Q: The target is a VapC9 PIN-like domain-containing protein from Candidatus Micrarchaeota: MLEAVLDTNFLMLAHQFHVDIFGELRELLGGYKAVTCEGVIRELQRLSLEKGDDSAAARYALKMLKMREVEVKSNAGEVDEWILEYCAKKGAVACTVDKELVEKLKKEGVRVVVLRGKSRLQLA

The starting binder is a nanobody, numbered sequentially along its chain: QVQLQESGGGLVQAGGSLRLSCVASGRIPDWILRVWFRQAPGKERKFVAAIWSHITDYAESVKGRFTISRDNAKNTVHLQMNSLKPEDTAVYYCHSGDFFDDEEYWGKGTQVTVSS

Predicted starting complex, target first:
Amino acid sequence: MLEAVLDTNFLMLAHQFHVDIFGELRELLGGYKAVTCEGVIRELQRLSLEKGDDSAAARYALKMLKMREVEVKSNAGEVDEWILEYCAKKGAVACTVDKELVEKLKKEGVRVVVLRGKSRLQLA
Amino acid sequence: QVQLQESGGGLVQAGGSLRLSCVASGRIPDWILRVWFRQAPGKERKFVAAIWSHITDYAESVKGRFTISRDNAKNTVHLQMNSLKPEDTAVYYCHSGDFFDDEEYWGKGTQVTVSS
């Protein structure tokens, strides 16, 4: 089954822009399994301790991960490096809005889902 | 409902060490972040250190001097504070946040005073 790997800032989009990222991914990819890693969970939990909109978005993201039963994989290194390596090895789709990571992923032949116009997901 | 209780605070001379403990009244799962914050007089509460299962994070001002650890058998988190400075003087609070279910728990705090 095709896997879609969710990074921290991509998950926070649902709150920040009122985007149903899981519904949009189903329309874009069809059958897929959402996954993330422990590093993303740690980043979201850390952001939840801050004040303001980022904390609210992070708390929302954590609740969505639980409600959607997103699979959480272990990662040994930094999140960005794990995403790059995992997606390249597994043929997974990466879901990120970090321009630098998007460029690295495309160089490795990994399909990337990004947010366009603050309302829609697209393959980049 | 989980209750958190800090202990181990006190008065210590600069350069000294203290070990704080935070005992939870019930089991807190390993994926739930356990945190130490501190609040100096007249200032906002600030992050000190956090621990997930086996991963830790520290405020820059305490890196290399403070070590957070956990003892799951005793439902306890520790903060070993070495090379203490007067600016470390604060009330130290432990925190456990189950942000998956919108639950947060705070201890009442323990005073740490570092004299010059």
């Amino acid at each position: 089954m095709l896997e879609a790997v969710l990074d921290t800032n991509f998950l926070m989009l649902a709150h920040q822009f009122h985007v149903d990222i899981f519904g949009e991914l189903r329309e874009l990819l069809g059958g897929y399994k959402a996954v993330t890693c422990e590093g993303v969970i740690r980043e979201l939990q850390r952001l939840s301790l801050e004040k303001g909109d980022d904390s609210a978005a992070a708390r929302y993201a954590l609740k969505m991960l639980k409600m959607r039963e997103v699979e959480v994989k272990s990662n040994a290194g930094e999140v960005d490096e794990w995403i790059l390596e995992y997606c390249a090895k597994k043929g997974a789709v990466a879901c990120t809005v970090d321009k630098e990571l998007v460029e690295k992923l495309k160089k490795e032949g990994v399909r990337v889902v990004v947010l366009r116009g603050k309302s829609r997901l697209q393959l980049a | 409902q989980v209750q958190l209780q800090e202990s181990g605070g006190g008065l210590v001379q600069a350069g000294g060490s203290l070990r704080l403990s935070c005992v939870a009244s019930g089991r807190i799962p390993d994926w739930i972040l356990r945190v130490w914050f501190r609040q100096a007089p007249g200032k906002e509460r600030k992050f000190v250190a956090a621990i997930w299962s086996h991963i830790t994070d520290y405020a820059e001002s305490v890196k290399g001097r403070f070590t957070i650890s956990r003892d799951n058998a005793k439902n306890t988190v520790h903060l070993q504070m070495n090379s203490l400075k007067p600016e470390d003087t604060a009330v130290y609070y432990c925190h456990s946040g189950d942000f998956f279910d919108d639950e947060e728990y705070w201890g009442k705090g323990t005073q740490v005073t570092v004299s010059s």

How does it sit?

A: It lies against a helical, largely basic surface. Binder L33, V35, F37, F47 and F99 gather around target L49, while CDR2 covers target R42 and R46. In CDR3, F99 and F100 meet target L62, and acidic residues pair with target R59, K63 and K66. All structures and outcomes here come from computer prediction, with nothing measured in a lab. Each round is compared with the reference, the best design so far.

Q: Round 1 is L33->P + F99->I + F100->Y. L33 in CDR1 touches target Q45 and L49; F99 touches target S48, L49, R59 and L62; F100 touches target L62 and K66. Is a gain of binding predicted?

A: No, a large loss. The variant cannot be placed reliably, and the three swaps cannot be judged separately.

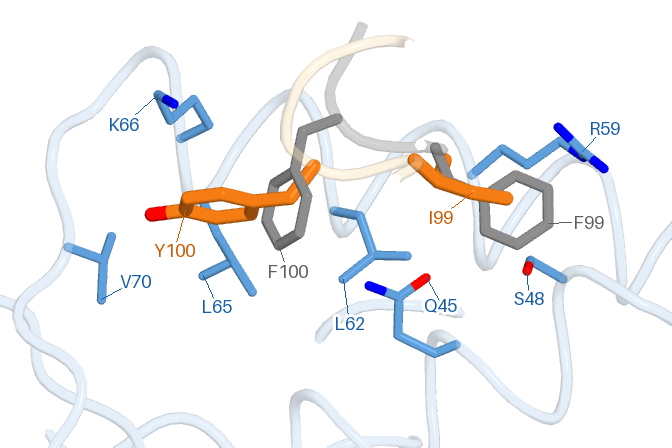
F100->Y and F99->I near target S48, R59, L62 and K66, with old side chains gray, new ones orange and target residues blue. Dashes in these pictures mark polar contacts in a single prediction; the discussion ignores those that don't recur across predictions.

Q: Round 2 tries F100->L alone, replacing the ring against target L62 and K66. Does the target get a stronger predicted partner?

A: No, a far weaker one, with no dependable pose. This arrangement probably needs the ring's broad surface.

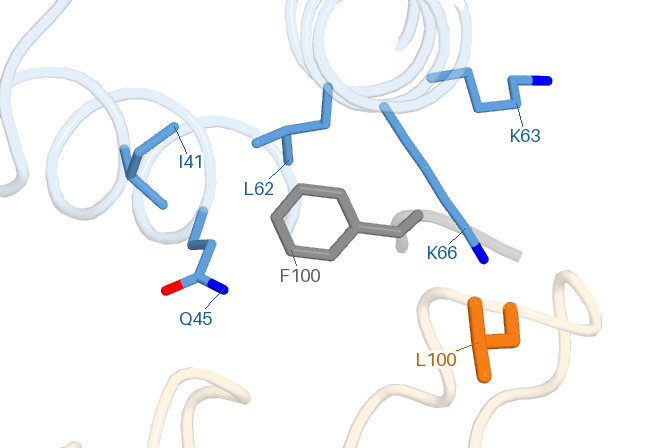
F100->L laid onto the earlier pose, near target L62, K63 and K66.

Q: Round 3 is P29->S + I55->V. P29 in CDR1 has no lasting contact; I55 in CDR2 rests on target R42. How is the predicted affinity change categorised?

A: Affinity-enhancing, making this the reference. S29 stays free and V55 keeps R42, while binder W31 gains target E38, I41 and V72. Either swap might help CDR1 settle.

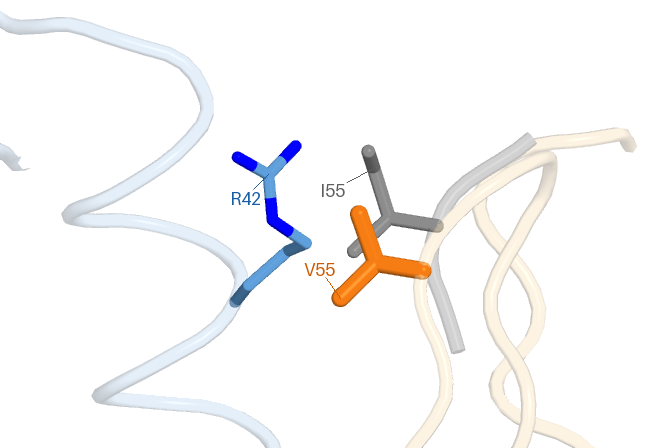
I55->V beside target R42.

Q: Round 4 is D98->E + F100->L, both in CDR3. D98's backbone hydrogen-bonds to target Q45, and F100 now touches target I41, L62 and K66. Is this predicted to be a poorer binder?

A: Yes, poorer. The pose shifts, E98 loses its hold and L100 moves to target K63. Binder W31 trades target E38, I41 and Q45 for K66, and binder W52 gains target I41 and L62. The new contacts apparently fail to compensate.

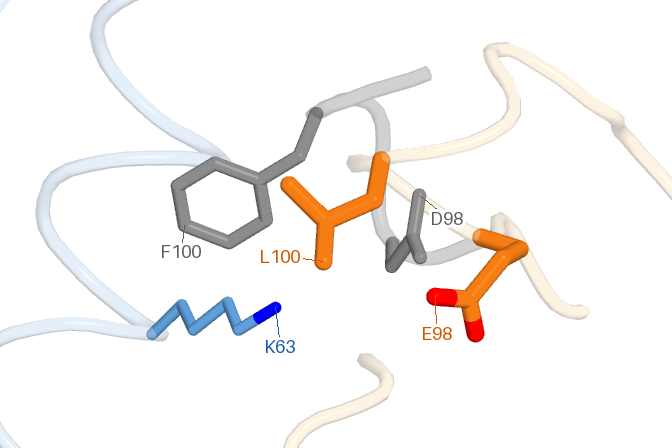
F100->L and D98->E near target K63, with the old binder laid onto the new pose.

Q: Round 5 takes F100->L alone on this reference, again replacing the ring on target I41, L62 and K66. Does the modelled interaction weaken?

A: Yes, greatly. L100 keeps L62 and K66 but misses I41. Binder W31 loses target I41 and V72, and binder D98 its bond to target Q45. The ring seems to support neighbouring contacts in this pose.

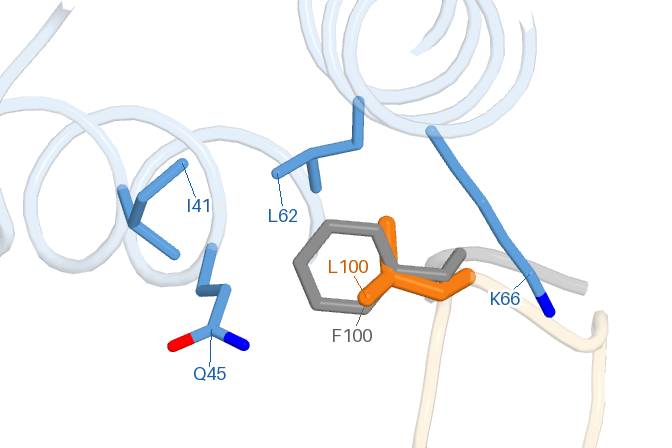
F100->L among target I41, Q45, L62 and K66.

Q: Round 6 is L33->S + W52->M. L33 touches target Q45 and L49; W52 in CDR2 lies against target R42 and R46 and hydrogen-bonds to Q45. Should we expect a gain of binding?

A: No, a large predicted loss, and no convincing complex forms. Removing so much nonpolar surface at once may be responsible.

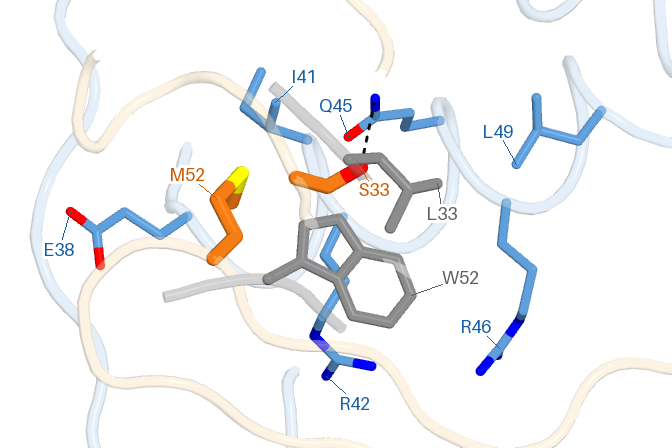
W52->M and L33->S near target R42, Q45, R46 and L49.

Q: Round 7 is V55->P + F99->L + D102->L. V55 touches target R42, F99 touches target Q45, S48, L49 and R59, and D102 in CDR3 forms a salt bridge with target K63. Is this a stronger predicted partner?

A: No, a much weaker one, whose placement is uncertain. The constrained backbone, missing ring or lost charge could each contribute.

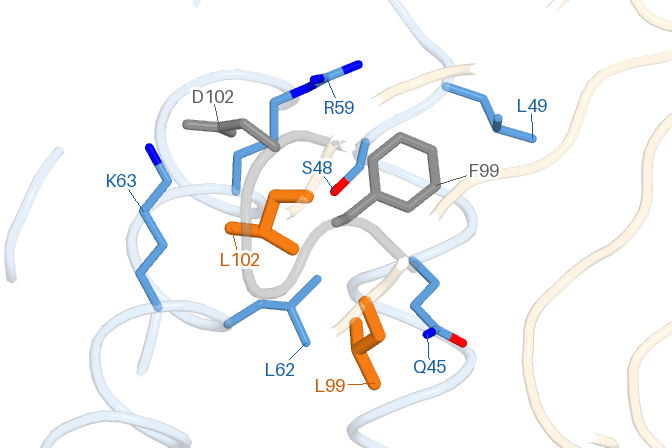
F99->L and D102->L laid onto the earlier pose, near target L49, R59 and K63.

Q: Round 8 is H54->G + G97->L + F100->L. Neither H54 in CDR2 nor G97 in CDR3 holds the target; F100 touches target I41, L62 and K66. Is the prediction enhancing, reducing or neutral?

A: Affinity-enhancing, and all three swaps enter the reference. The pose shifts: L97 meets target S48 and R59, L100 only grazes target K63, and G54 stays free. Binder W31 leaves target E38, I41 and Q45 for K66 and M67, and binder W52 gains target I41. L97 may anchor an arrangement that no longer needs F100, though no variant isolates it.

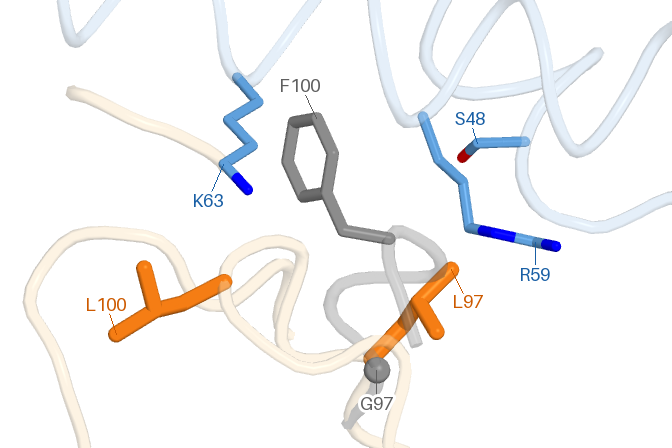
F100->L and G97->L near target S48, R59 and K63, with the old binder laid onto the new pose.

Q: Round 9 is T56->V + F99->S. The backbone of T56 in CDR2 bonds to target R42; F99 covers target S48, R59 and L62. Is a poorer binder expected?

A: Yes, a poorer one. V56 keeps the bond and binder L100 settles against target K63, but S99 reaches only R59. Lost coverage at 99 is the likelier cause.

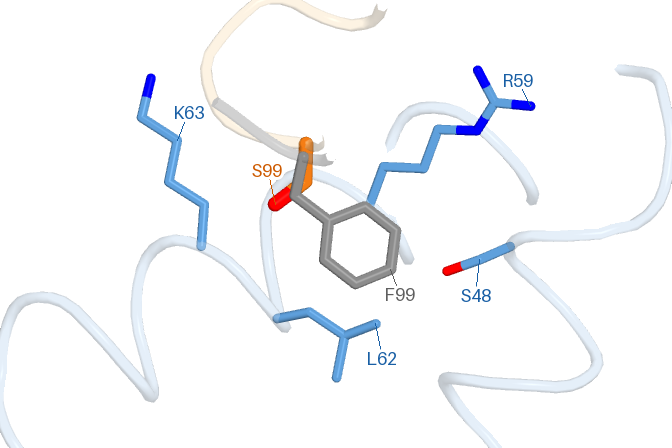
F99->S near target S48, R59, L62 and K63.

Q: Round 10 is L33->G + W52->F. L33 touches target Q45 and L49; W52 now spans target I41, Q45, L62 and K66. Does the predicted interaction weaken?

A: Yes, it weakens. G33 makes no steady contact, and F52 keeps just Q45 and L62. Binder V55 gains target R42 but loses its bond to Q45, and binder F99 loses target S48. Glycine may leave a gap or loosen CDR1, but its effect isn't isolated.

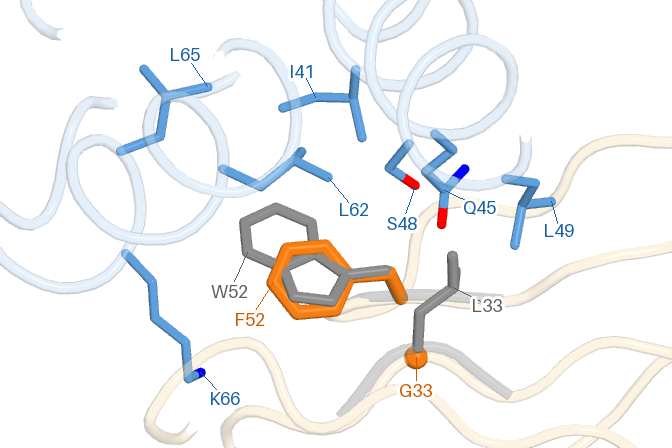
W52->F and L33->G near target I41, Q45, L49, L62 and K66.

Q: Round 11 is F99->Q, replacing the ring on target S48, R59 and L62. Does it count as a predicted gain of binding?

A: No, it loses binding. Like serine, glutamine retains only R59. A flat, nonpolar ring probably suits the surface between the target's leucine and arginine better than a polar side chain.

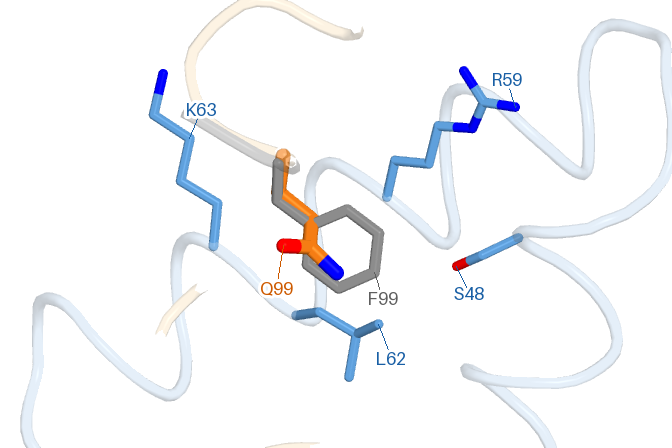
F99->Q near target S48, R59, L62 and K63.

Q: Round 12 is D30->H + W52->N + D57->F. D30 in CDR1 brushes target K66; W52 touches target I41, Q45, L62 and K66; D57 in CDR2 rests on target R42 and pairs with R46. Would the target have a stronger partner in the model?

A: No, a far weaker one, lacking a trustworthy pose. Removing two acids facing a basic surface could hurt, as could making 52 polar.

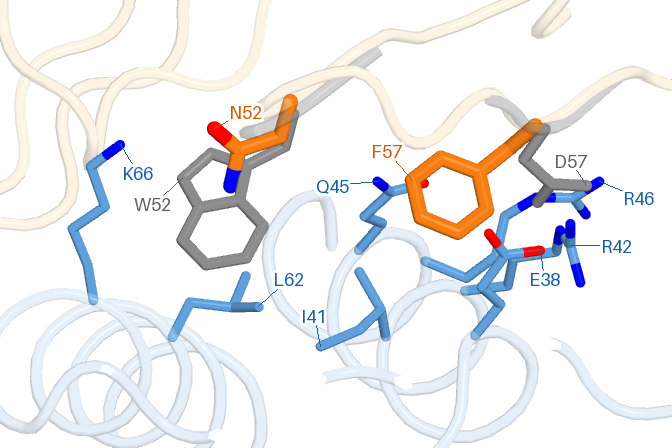
W52->N and D57->F laid onto the earlier pose, near target R42, Q45, R46 and K66.

Q: Round 13 is Y58->M in CDR2, where the backbone hydrogen-bonds to target R46. Which category is predicted?

A: Affinity-neutral, so the reference stands. M58 keeps the bond, which presumably depends little on the side chain.

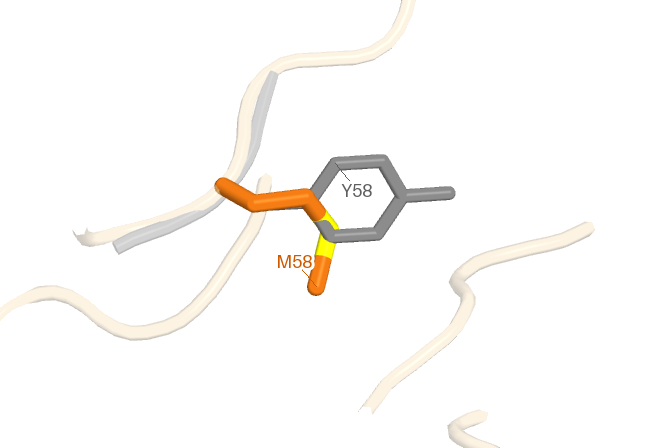
Y58->M, with no target residue close enough to be drawn.

Q: Round 14 is W52->L, replacing the ring against target I41, Q45, L62 and K66. Is the variant computed to bind more poorly?

A: No, better, and it becomes the reference. L52 touches only Q45. Binder D30 gains a salt bridge to target K66, binder L100 also meets K66, and binder W31 bonds to target L62's backbone. W31 loses target M67, and binder V55 its bond to Q45. A compact nonpolar residue may let the neighbouring loops fit more closely.

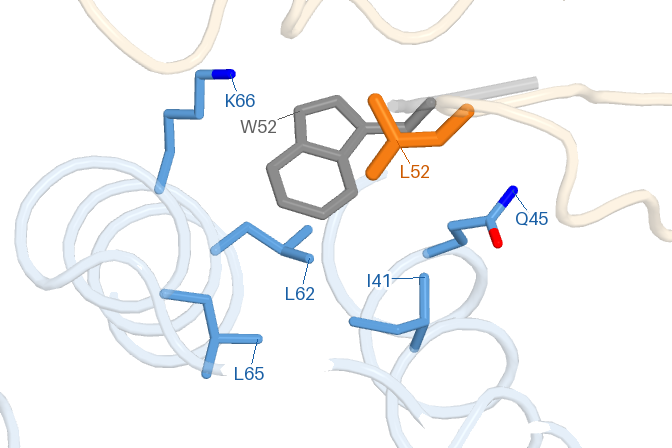
W52->L near target I41, Q45, L62 and K66.

Q: Round 15 is V55->Q + T56->E. V55 nestles against target E38, I41 and R42, and T56's backbone bonds to R42. Is the interaction expected to weaken?

A: Yes, it weakens. Q55 keeps only R42 and E56 loses contact, although binder L97 gains target S48 and binder D102 pairs with target K63. Longer polar side chains probably fit this corner poorly.

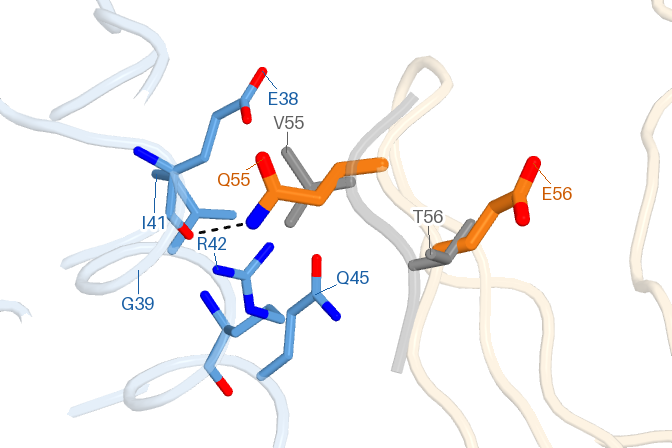
V55->Q and T56->E near target E38, I41 and R42.

Q: Round 16 is D57->N + L100->W. D57 touches target R42 and pairs with R46; L100 touches target K66. Is binding predicted to gain?

A: No, it is neutral, and neither swap is kept. N57 trades the salt bridge for hydrogen bonds to target Q45 and R42's backbone, while W100 meets target K63 and M67. Binder Y58 loses its bond to R46, and binder F99 loses target S48. Gains and losses may cancel.

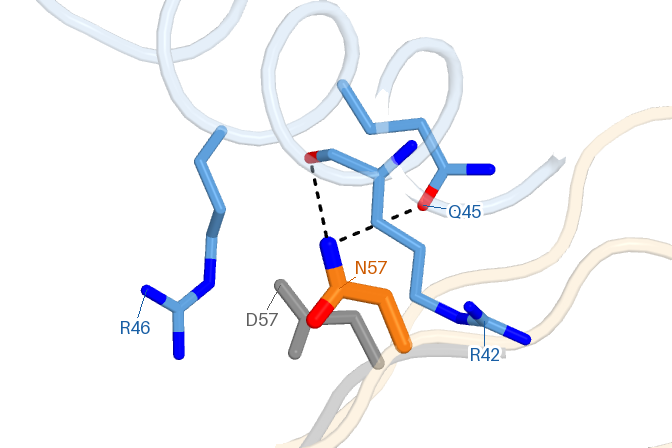
D57->N near target R42, Q45 and R46.

Q: Round 17 is I32->T, at a CDR1 position without lasting target contact. Does it make a stronger predicted partner?

A: No, an equivalent one, leaving the reference unchanged. T32 also stays clear of the target, which likely explains the tolerance.

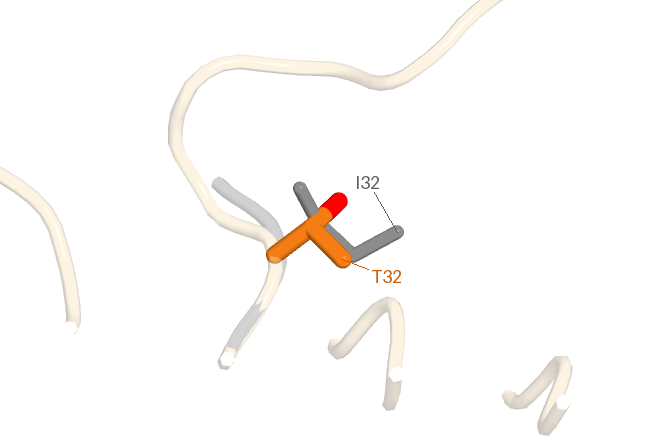
I32->T, with no target residue near enough to be drawn.

Q: Round 18 is D30->E + L33->A. D30 pairs with target K66; L33 touches target Q45 and L49. How does the predicted affinity classify?

A: Affinity-neutral, so the reference holds. E30 loses the salt bridge and A33 only skims Q45. Binder A50 now meets Q45, while binder L52 trades its packing there for a backbone bond and reaches target L62. These adjustments may compensate.

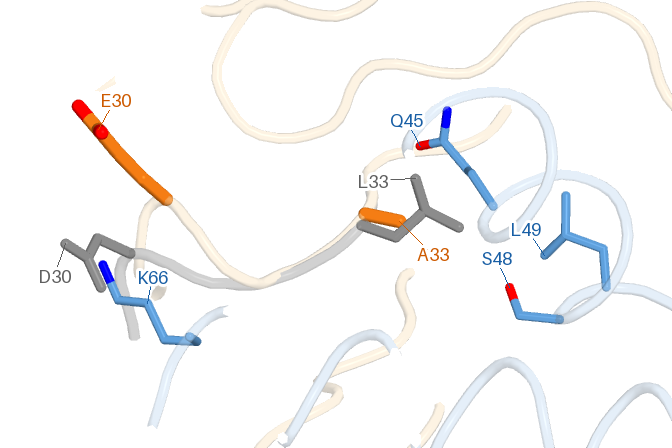
L33->A and D30->E near target Q45, L49 and K66.

Q: Which design is best overall?

A: The round 14 design, carrying P29->S + W52->L + H54->G + I55->V + G97->L + F100->L. It has a confidently modelled interface and is predicted to bind far better than the start.

Its sequence is: QVQLQESGGGLVQAGGSLRLSCVASGRISDWILRVWFRQAPGKERKFVAAILSGVTDYAESVKGRFTISRDNAKNTVHLQMNSLKPEDTAVYYCHSLDFLDDEEYWGKGTQVTVSS

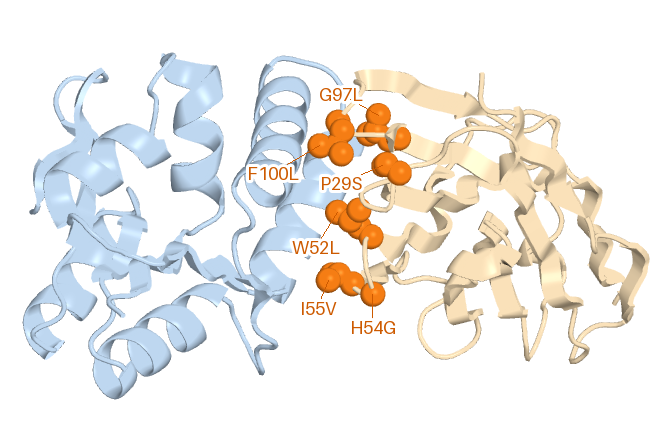
The whole final complex, with the target pale blue, the binder pale orange and side chains that differ from the start as orange spheres.

Q: What does this target want from a binder?

A: The predictions favor nonpolar coverage bordered by polar contacts. Binder F99 supplies a ring over target S48, R59 and L62, with L97 beside R59. Binder L33, V35, F37 and F47 surround target L49, and W31 lies against target L62 and K66. Compact nonpolar residues suit CDR2, with L52 on target Q45 and V55 on target E38, I41 and R42.

Binder D30, D57 and E104 pair with target K66, R46 and R59 respectively, although the first two bridges can each be traded away in combined swaps. Binder positions 56 and 58 bond through their backbones, and 32 and 58 tolerate the swaps tried.

The predictions argue against polar residues at binder 99, long polar ones at 55 and 56 together, and stripping several contacts at once. Position 100 depends on context: the early pose favors phenylalanine, and leucine appears in an improved design only with G54 and L97 alongside it.